# Nanobody variants against a Paenibacillus DUF6171 protein

The target is a DUF6171 family protein from Paenibacillus, possibly a single domain of it: MATPPCRGCPGAMEVTAEQIVRLTDVVRRTPSDCVPDDVYEQRLVRCRECESLLDSHTCRHCGCFVQVRALLKERGCPYPGGSRWAV

The starting nanobody, numbered sequentially like the target and not by an antibody scheme, is: QVQLVETGGGLVQPGGSLRLSCAASGFDISNNPNGWARQVPGKGLEWVSYIDSDGLTIYQDSVKGRFTISRDNAKSTVYLQMNSLKPEDTAVYYCATFRYNYEKGRTEISWGQGTQVTVSS

This is the structural model for those sequences.
Amino acid sequence: MATPPCRGCPGAMEVTAEQIVRLTDVVRRTPSDCVPDDVYEQRLVRCRECESLLDSHTCRHCGCFVQVRALLKERGCPYPGGSRWAV
Amino acid sequence: QVQLVETGGGLVQPGGSLRLSCAASGFDISNNPNGWARQVPGKGLEWVSYIDSDGLTIYQDSVKGRFTISRDNAKSTVYLQMNSLKPEDTAVYYCATFRYNYEKGRTEISWGQGTQVTVSS
Repeated sequence: MATPPCRGCPGAMEVTAEQIVRLTDVVRRTPSDCVPDDVYEQRLVRCRECESLLDSHTCRHCGCFVQVRALLKERGCPYPGGSRWAV
Repeated sequence: QVQLVETGGGLVQPGGSLRLSCAASGFDISNNPNGWARQVPGKGLEWVSYIDSDGLTIYQDSVKGRFTISRDNAKSTVYLQMNSLKPEDTAVYYCATFRYNYEKGRTEISWGQGTQVTVSS
């Protein structure tokens, strides 16, 4: 991660793409927890089309980074009334 | 208004245990992901552990099986139980939470002040 925590900084800071990528890198080191790459990309396409995606990162329904959640086998899409990842 | 305070750091011998606590105020931690990162002397910040809003946990390879992240929503506190500590675990540990800021239209990360963990003979 390029930006260390700022001592004495007031409040929250904007999350960076690098922070999110570094987190997905951690997940990818356990490939058995991850969906195949084609499934991951399909899930991300659905999230990018979804009205519930905030700031290109955050699903409003779970507060999660879609880049992280979509990679995980054990997680589904939290959209109310039915998953947006299922076709 | 959002505030995270880490406690529980200290000096411990190799093989020892510590439990870090991260007390949150000014927001509801139960609906947000949380994490722990550490800064090893002379190195950049690295993710140690993450817990999503549904409770699924993720760990860096070097700590798997030794560290456990957990959350107590009633106490607004995130924990990191650290067992079988090694000198390589020596670092400043920072608690983090992620939250969408509706006023600014952006996802934000909030950090605690950090707590020192030193593992030395």

All structures and changes in binding are computed predictions, and none has been confirmed by measurement.

## 1. What happens with D54S?

Binder D54, in CDR2, forms salt bridges with target R69 and R75. With serine there, the nanobody is predicted to bind far worse than the starting design. S54 hydrogen-bonds to R75, but its salt bridges are gone, as is the one from binder D52 to R75. In this version of the loop, the lost charge pairing is probably costly.

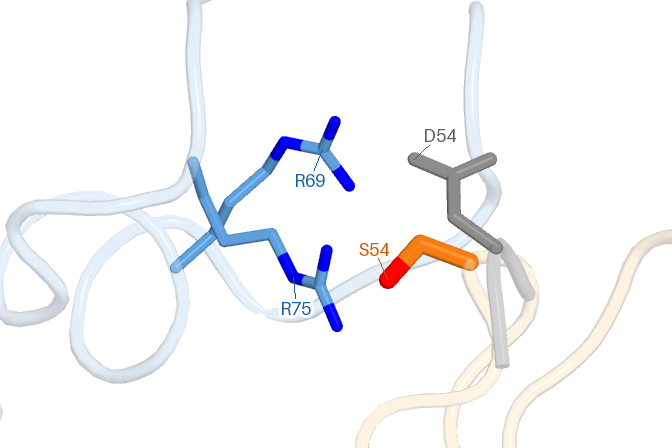
D54S beside target R69 and R75, with the old side chain gray, the new one orange and target residues blue. Only one of the repeated predictions is pictured each time, with dashes for its possible hydrogen bonds; the description keeps to bonds found in a majority of the models.

## 2. How do R99H and T107H fare together?

In CDR3, R99 has no steady target contact. T107 packs against target V15 and F65, hydrogen-bonds to T58, and uses its backbone to bond with V15 and D55. Predicted binding is far worse. H99 only grazes target A12, while H107 keeps the backbone bonds but packs against L54, H57 and T58 instead. The ring may fit poorly in threonine's place, though neither replacement is tested alone.

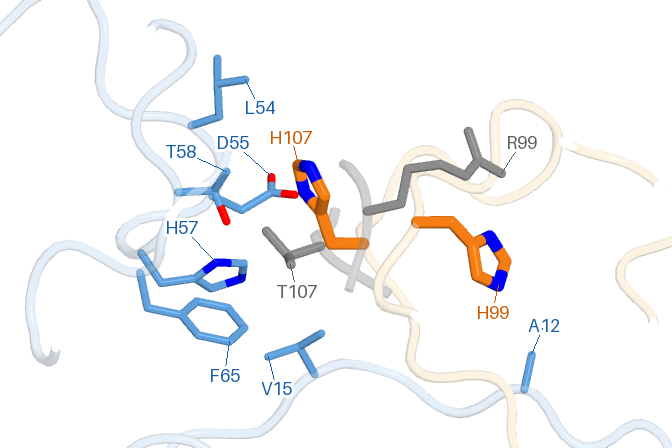
R99H and T107H with target A12, V15, L54, D55, H57, T58 and F65.

## 3. What does D54Y do?

Tyrosine replaces the aspartate that pairs with target R69 and R75. This variant is predicted to bind far worse. No reliable pose emerges, so one can only infer that a bulky, uncharged ring suits the site poorly.

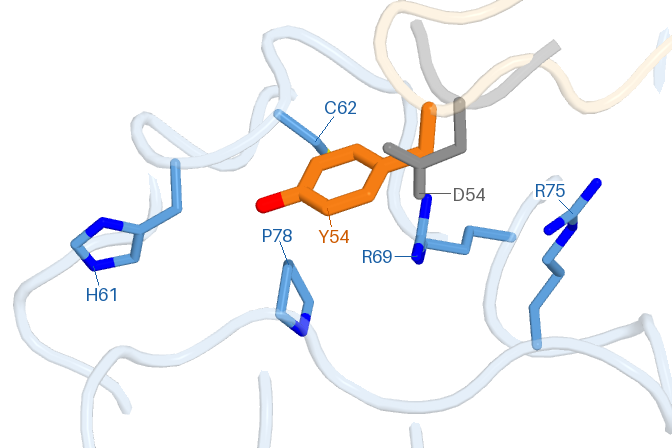
D54Y with target H61, C62, R69, R75 and P78.

## 4. What about N34H with D54S?

N34, in CDR1, makes no consistent target contact, while D54 pairs with the target's arginines. The combination is predicted to bind worse, so the starting design remains the current lead. H34 finds no steady partner either, and S54 merely brushes R69 and R75. Lost salt bridges again offer a plausible reason.

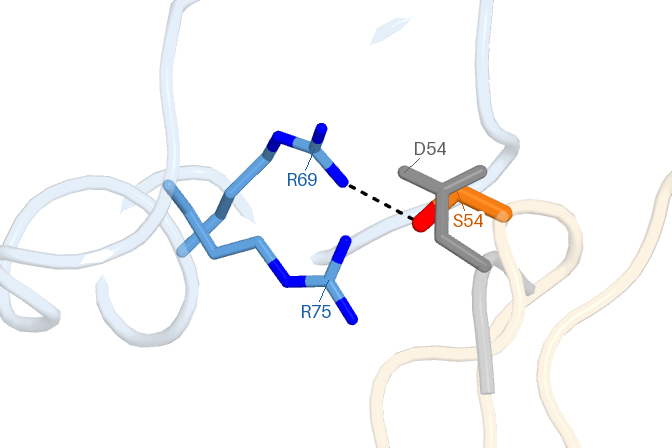
D54S near target R69 and R75.

## 5. How does L56A change things?

L56, in CDR2, rests against target L72 and R75. The alanine variant is predicted to bind better and becomes the current lead. A56 touches only R75, and binder D52 loses its salt bridge to that arginine. The contacts do not explain the gain, though a smaller side chain may let the loop settle more comfortably.

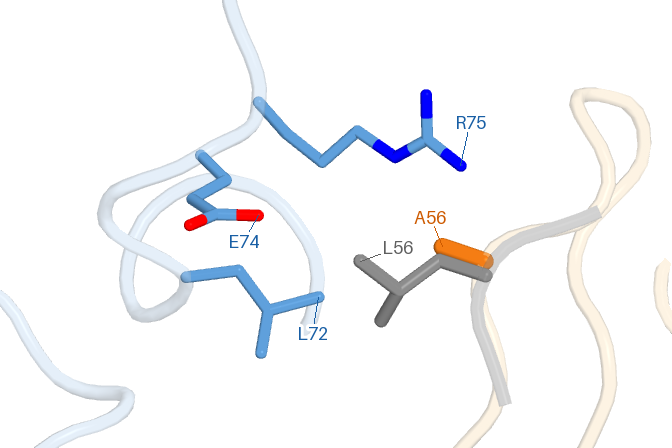
L56A with target L72, E74 and R75.

## 6. What follows from Y100V and I109L?

In CDR3, Y100 lies against target L54 and D55. I109 packs against target M13 and Q19 and shares a backbone hydrogen bond with M13. The pair is predicted to bind far worse than the current lead. V100 hardly reaches the target, L109 keeps only its backbone bond, and binder T107 loses its backbone bond to V15. Together, the shorter side chain and altered branching probably loosen CDR3.

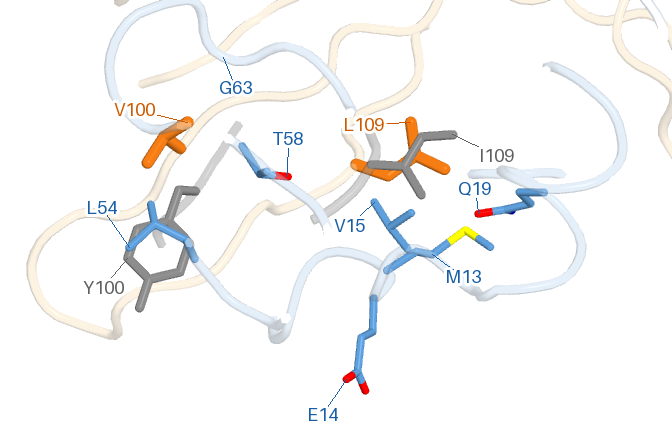
Y100V and I109L with target M13, E14, V15, Q19, L54, T58 and G63.

## 7. What is the effect of Y50M?

In the current lead, CDR2's Y50 packs against target L23, F65 and V68. Methionine is predicted to bind worse here. Of those partners it keeps only L23, suggesting that a broad aromatic ring covers this hydrophobic patch more fully than a flexible chain.

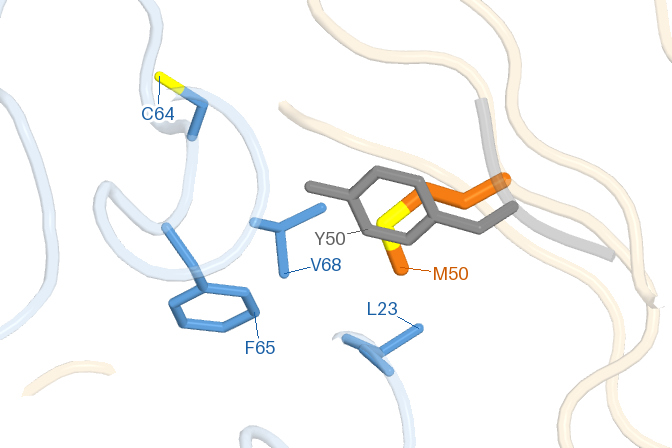
Y50M with target L23, C64, F65 and V68.

## 8. How do T107I and I109T work as a pair?

Binder T107 contacts target V15, D55, T58 and F65, while I109 meets M13 and Q19. Exchanging their side chains gives far worse predicted binding. The complex cannot be modelled with confidence. Removing the hydroxyl at 107, making 109 smaller and more polar, or both could be responsible.

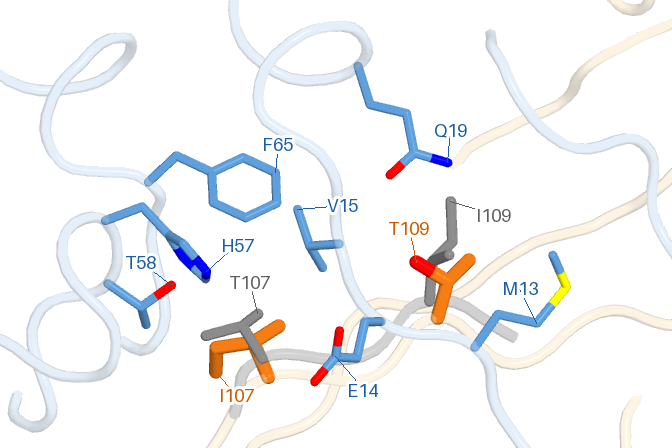
T107I and I109T with target M13, E14, V15, Q19, H57, T58 and F65.

## 9. Where does D54Q lead?

With A56 in place, binder D54 forms a salt bridge with target R69 alone. The glutamine variant is predicted to bind about as well as the current lead and is not kept. Q54 hydrogen-bonds to the backbone of target H61 and packs against C62, which binder S53 also engages more closely. These contacts may offset the lost charge, which appears dispensable in this setting.

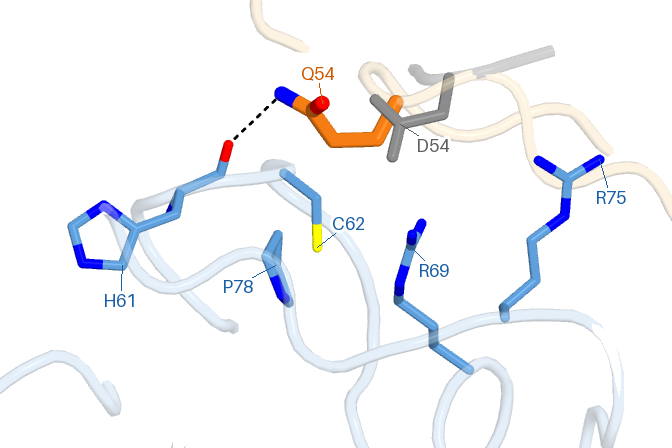
D54Q with target H61, C62, R69, R75 and P78.

## 10. What comes of S53Y with R106P?

S53, in CDR2, hydrogen-bonds to the backbone of target C62. R106, in CDR3, packs against target E14 and forms a salt bridge with it. This variant is predicted to bind far worse, and it yields no trustworthy pose. Tyrosine could crowd the C62 loop, while proline removes a charge and constrains the backbone, but their effects cannot be separated.

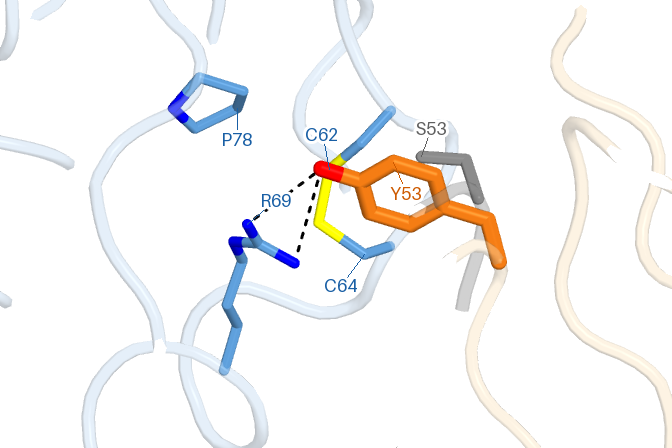
S53Y with target C62, C64, R69 and P78.

## 11. What does N31G change?

N31, in CDR1, only skims target C62 and G63. Predicted binding is essentially unchanged, and the current lead stays. Glycine makes the same faint contact, so the asparagine side chain probably contributes little.

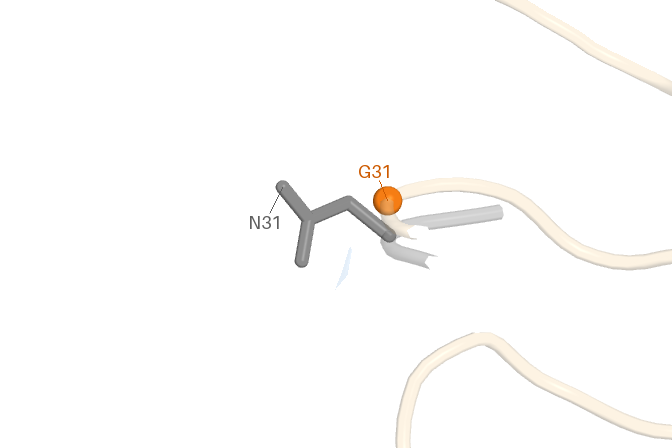
N31G, with no target residue near enough to be drawn.

## 12. How does P33L fare?

P33, in CDR1, sits against target G63. With leucine, the nanobody is predicted to bind far worse. L33 packs against target F65 instead, while binder Y50 loses F65 and framework W47 loses its hydrogen bond to the Q19 backbone. The larger side chain seems to displace its neighbors.

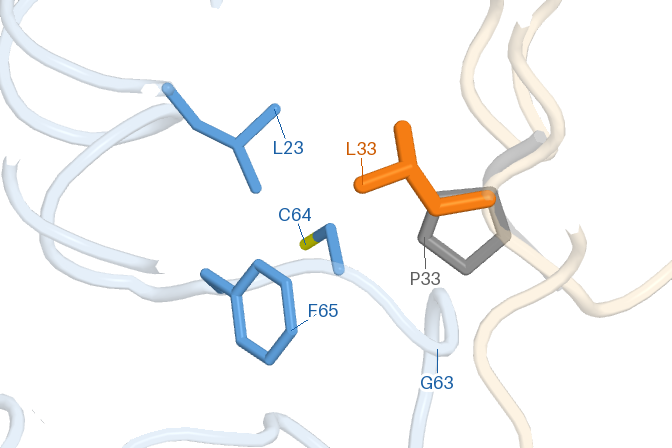
P33L with target L23, G63, C64 and F65.

## 13. What happens with E108W?

E108, in CDR3, packs against target A12 and M13. The tryptophan variant is predicted to bind worse. Its ring adds contact with target E14, but binder T107 loses F65 and framework Y94 loses P5. The extra bulk may shift CDR3 at the expense of packing elsewhere.

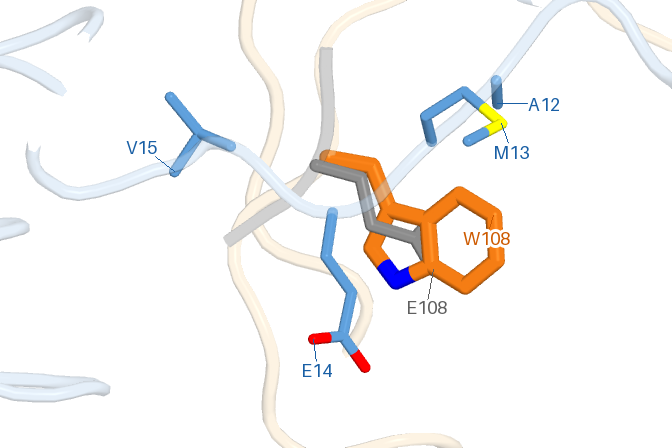
E108W with target A12, M13, E14 and V15.

## 14. What about D54S with T57A?

In CDR2, D54 pairs with target R69, while T57 has no lasting target contact. This variant is predicted to bind better, and both replacements join A56 in the current lead. S54 hydrogen-bonds to R69, and A57 lightly touches R75. Binder Y50 gains a hydrogen bond to the F65 backbone, and S53 gains packing and a backbone bond with C62.

D54S fared poorly with L56 and T57 present, so its effect seems to depend on its neighbors. The trimmed loop may sit closer to the target, but neither replacement can be credited alone.

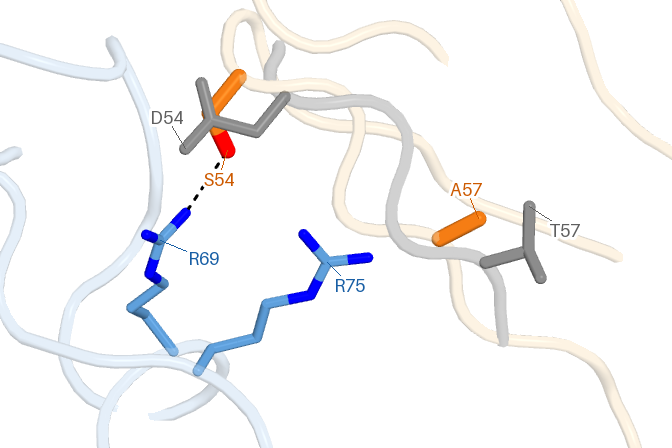
D54S and T57A with target R69 and R75.

## 15. What does P33A do?

Binder P33 still rests on target G63. Alanine is predicted to bind better and is carried into the current lead. A33 forms a backbone hydrogen bond with G63, and binder D52 gains packing against C62. Unlike proline, alanine has a backbone NH to donate, and it probably avoids the crowding that leucine caused.

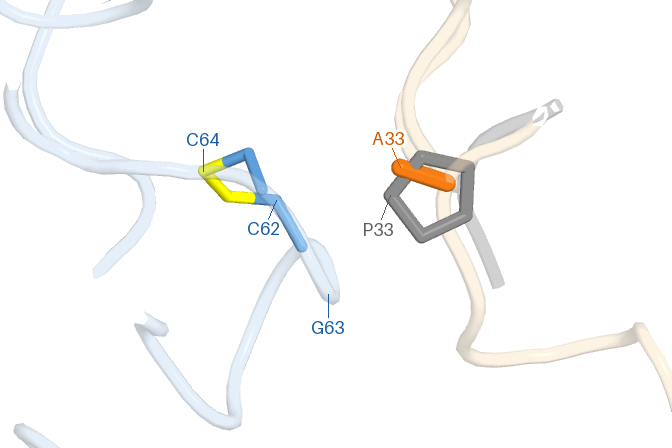
P33A with target C62, G63 and C64.

## 16. How do N31D and T107L fare together?

Binder N31 brushes target C62 and G63. T107 packs against target V15, H57 and F65, hydrogen-bonds to T58, and makes backbone bonds with V15 and D55. The prediction is far worse binding. D31 remains peripheral, while L107 keeps the backbone bonds but cannot hydrogen-bond to T58 through its side chain. That loss is a likely cause, although the new charge at 31 may contribute.

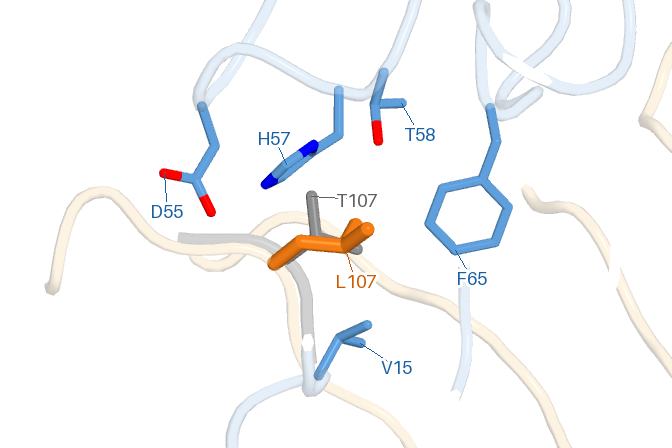
T107L with target V15, D55, H57, T58 and F65.

## 17. What is the effect of N31H?

Histidine replaces the asparagine at the edge of target C62 and G63. The variant is predicted to bind about the same and is not adopted. H31 makes equally slight contact, again suggesting that this side chain matters little.

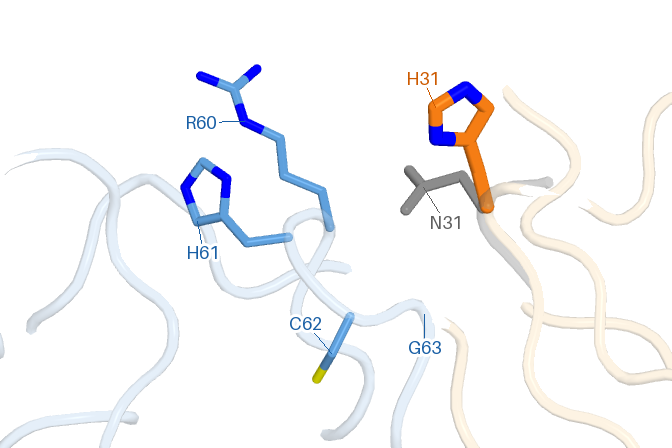
N31H with target R60, H61, C62 and G63.

## 18. What comes of N31D with A56L?

Binder N31 lies at the fringe of target C62 and G63, and A56 packs against R75. The pair is predicted to bind worse and is set aside. D31 adds no contact. L56 reaches target R69, L72 and R75, but binder I58 loses L72. This fits the earlier preference for alanine at 56, though N31D may share the cost.

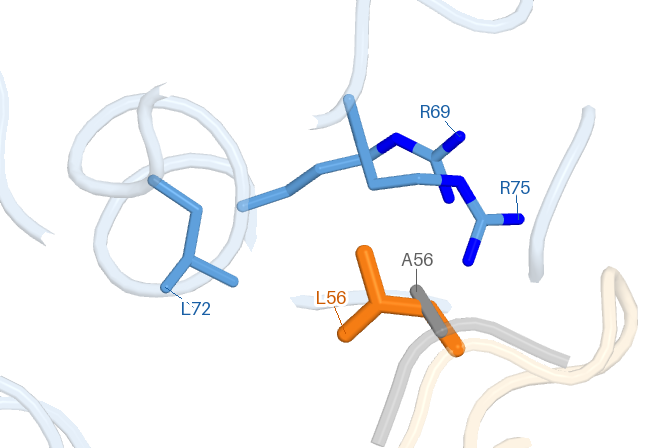
A56L with target R69, L72 and R75.

## What does this target want from a binder?

The best design overall comes from variant 15 and carries P33A, D54S, L56A and T57A: QVQLVETGGGLVQPGGSLRLSCAASGFDISNNANGWARQVPGKGLEWVSYIDSSGAAIYQDSVKGRFTISRDNAKSTVYLQMNSLKPEDTAVYYCATFRYNYEKGRTEISWGQGTQVTVSS

It is predicted to bind far better than the starting nanobody, with a confidently modelled interface.

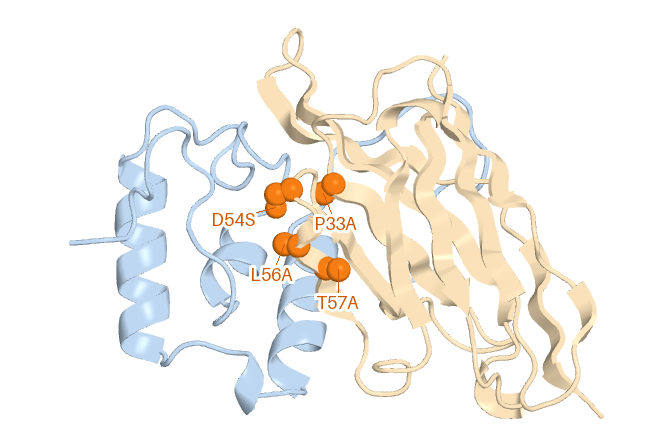
The final complex, with the target pale blue, the binder pale orange and side chains that differ from the start as orange spheres.

The predictions favor small residues where CDR1 and CDR2 meet the target's C62–G63 loop and arginines. Binder A33 and S53 bond to the target backbone, S54 works alongside A56 and A57, and D52 supplies a salt bridge to R69. Position 31 accepts glycine or histidine with little predicted change.

Larger hydrophobic side chains cover the target's helices. Binder Y50, favored over methionine, meets L23, F65 and V68. I58 and framework W47 also pack on L23, though neither was varied.

In CDR3, the predictions favor keeping T107, with its hydroxyl for target T58, and the backbone bonds from 107 and 109 to V15 and M13. Binder F98, Y100 and I109 provide packing, and R106 pairs with target E14. The evidence for individual side chains is weaker here, because most were changed in pairs and F98 not at all.

The predictions argue against leucine at binder 33 or 56, tyrosine at 54 and tryptophan at 108. Side chains that reach more of the target can still lower predicted binding, probably by unsettling their neighbors.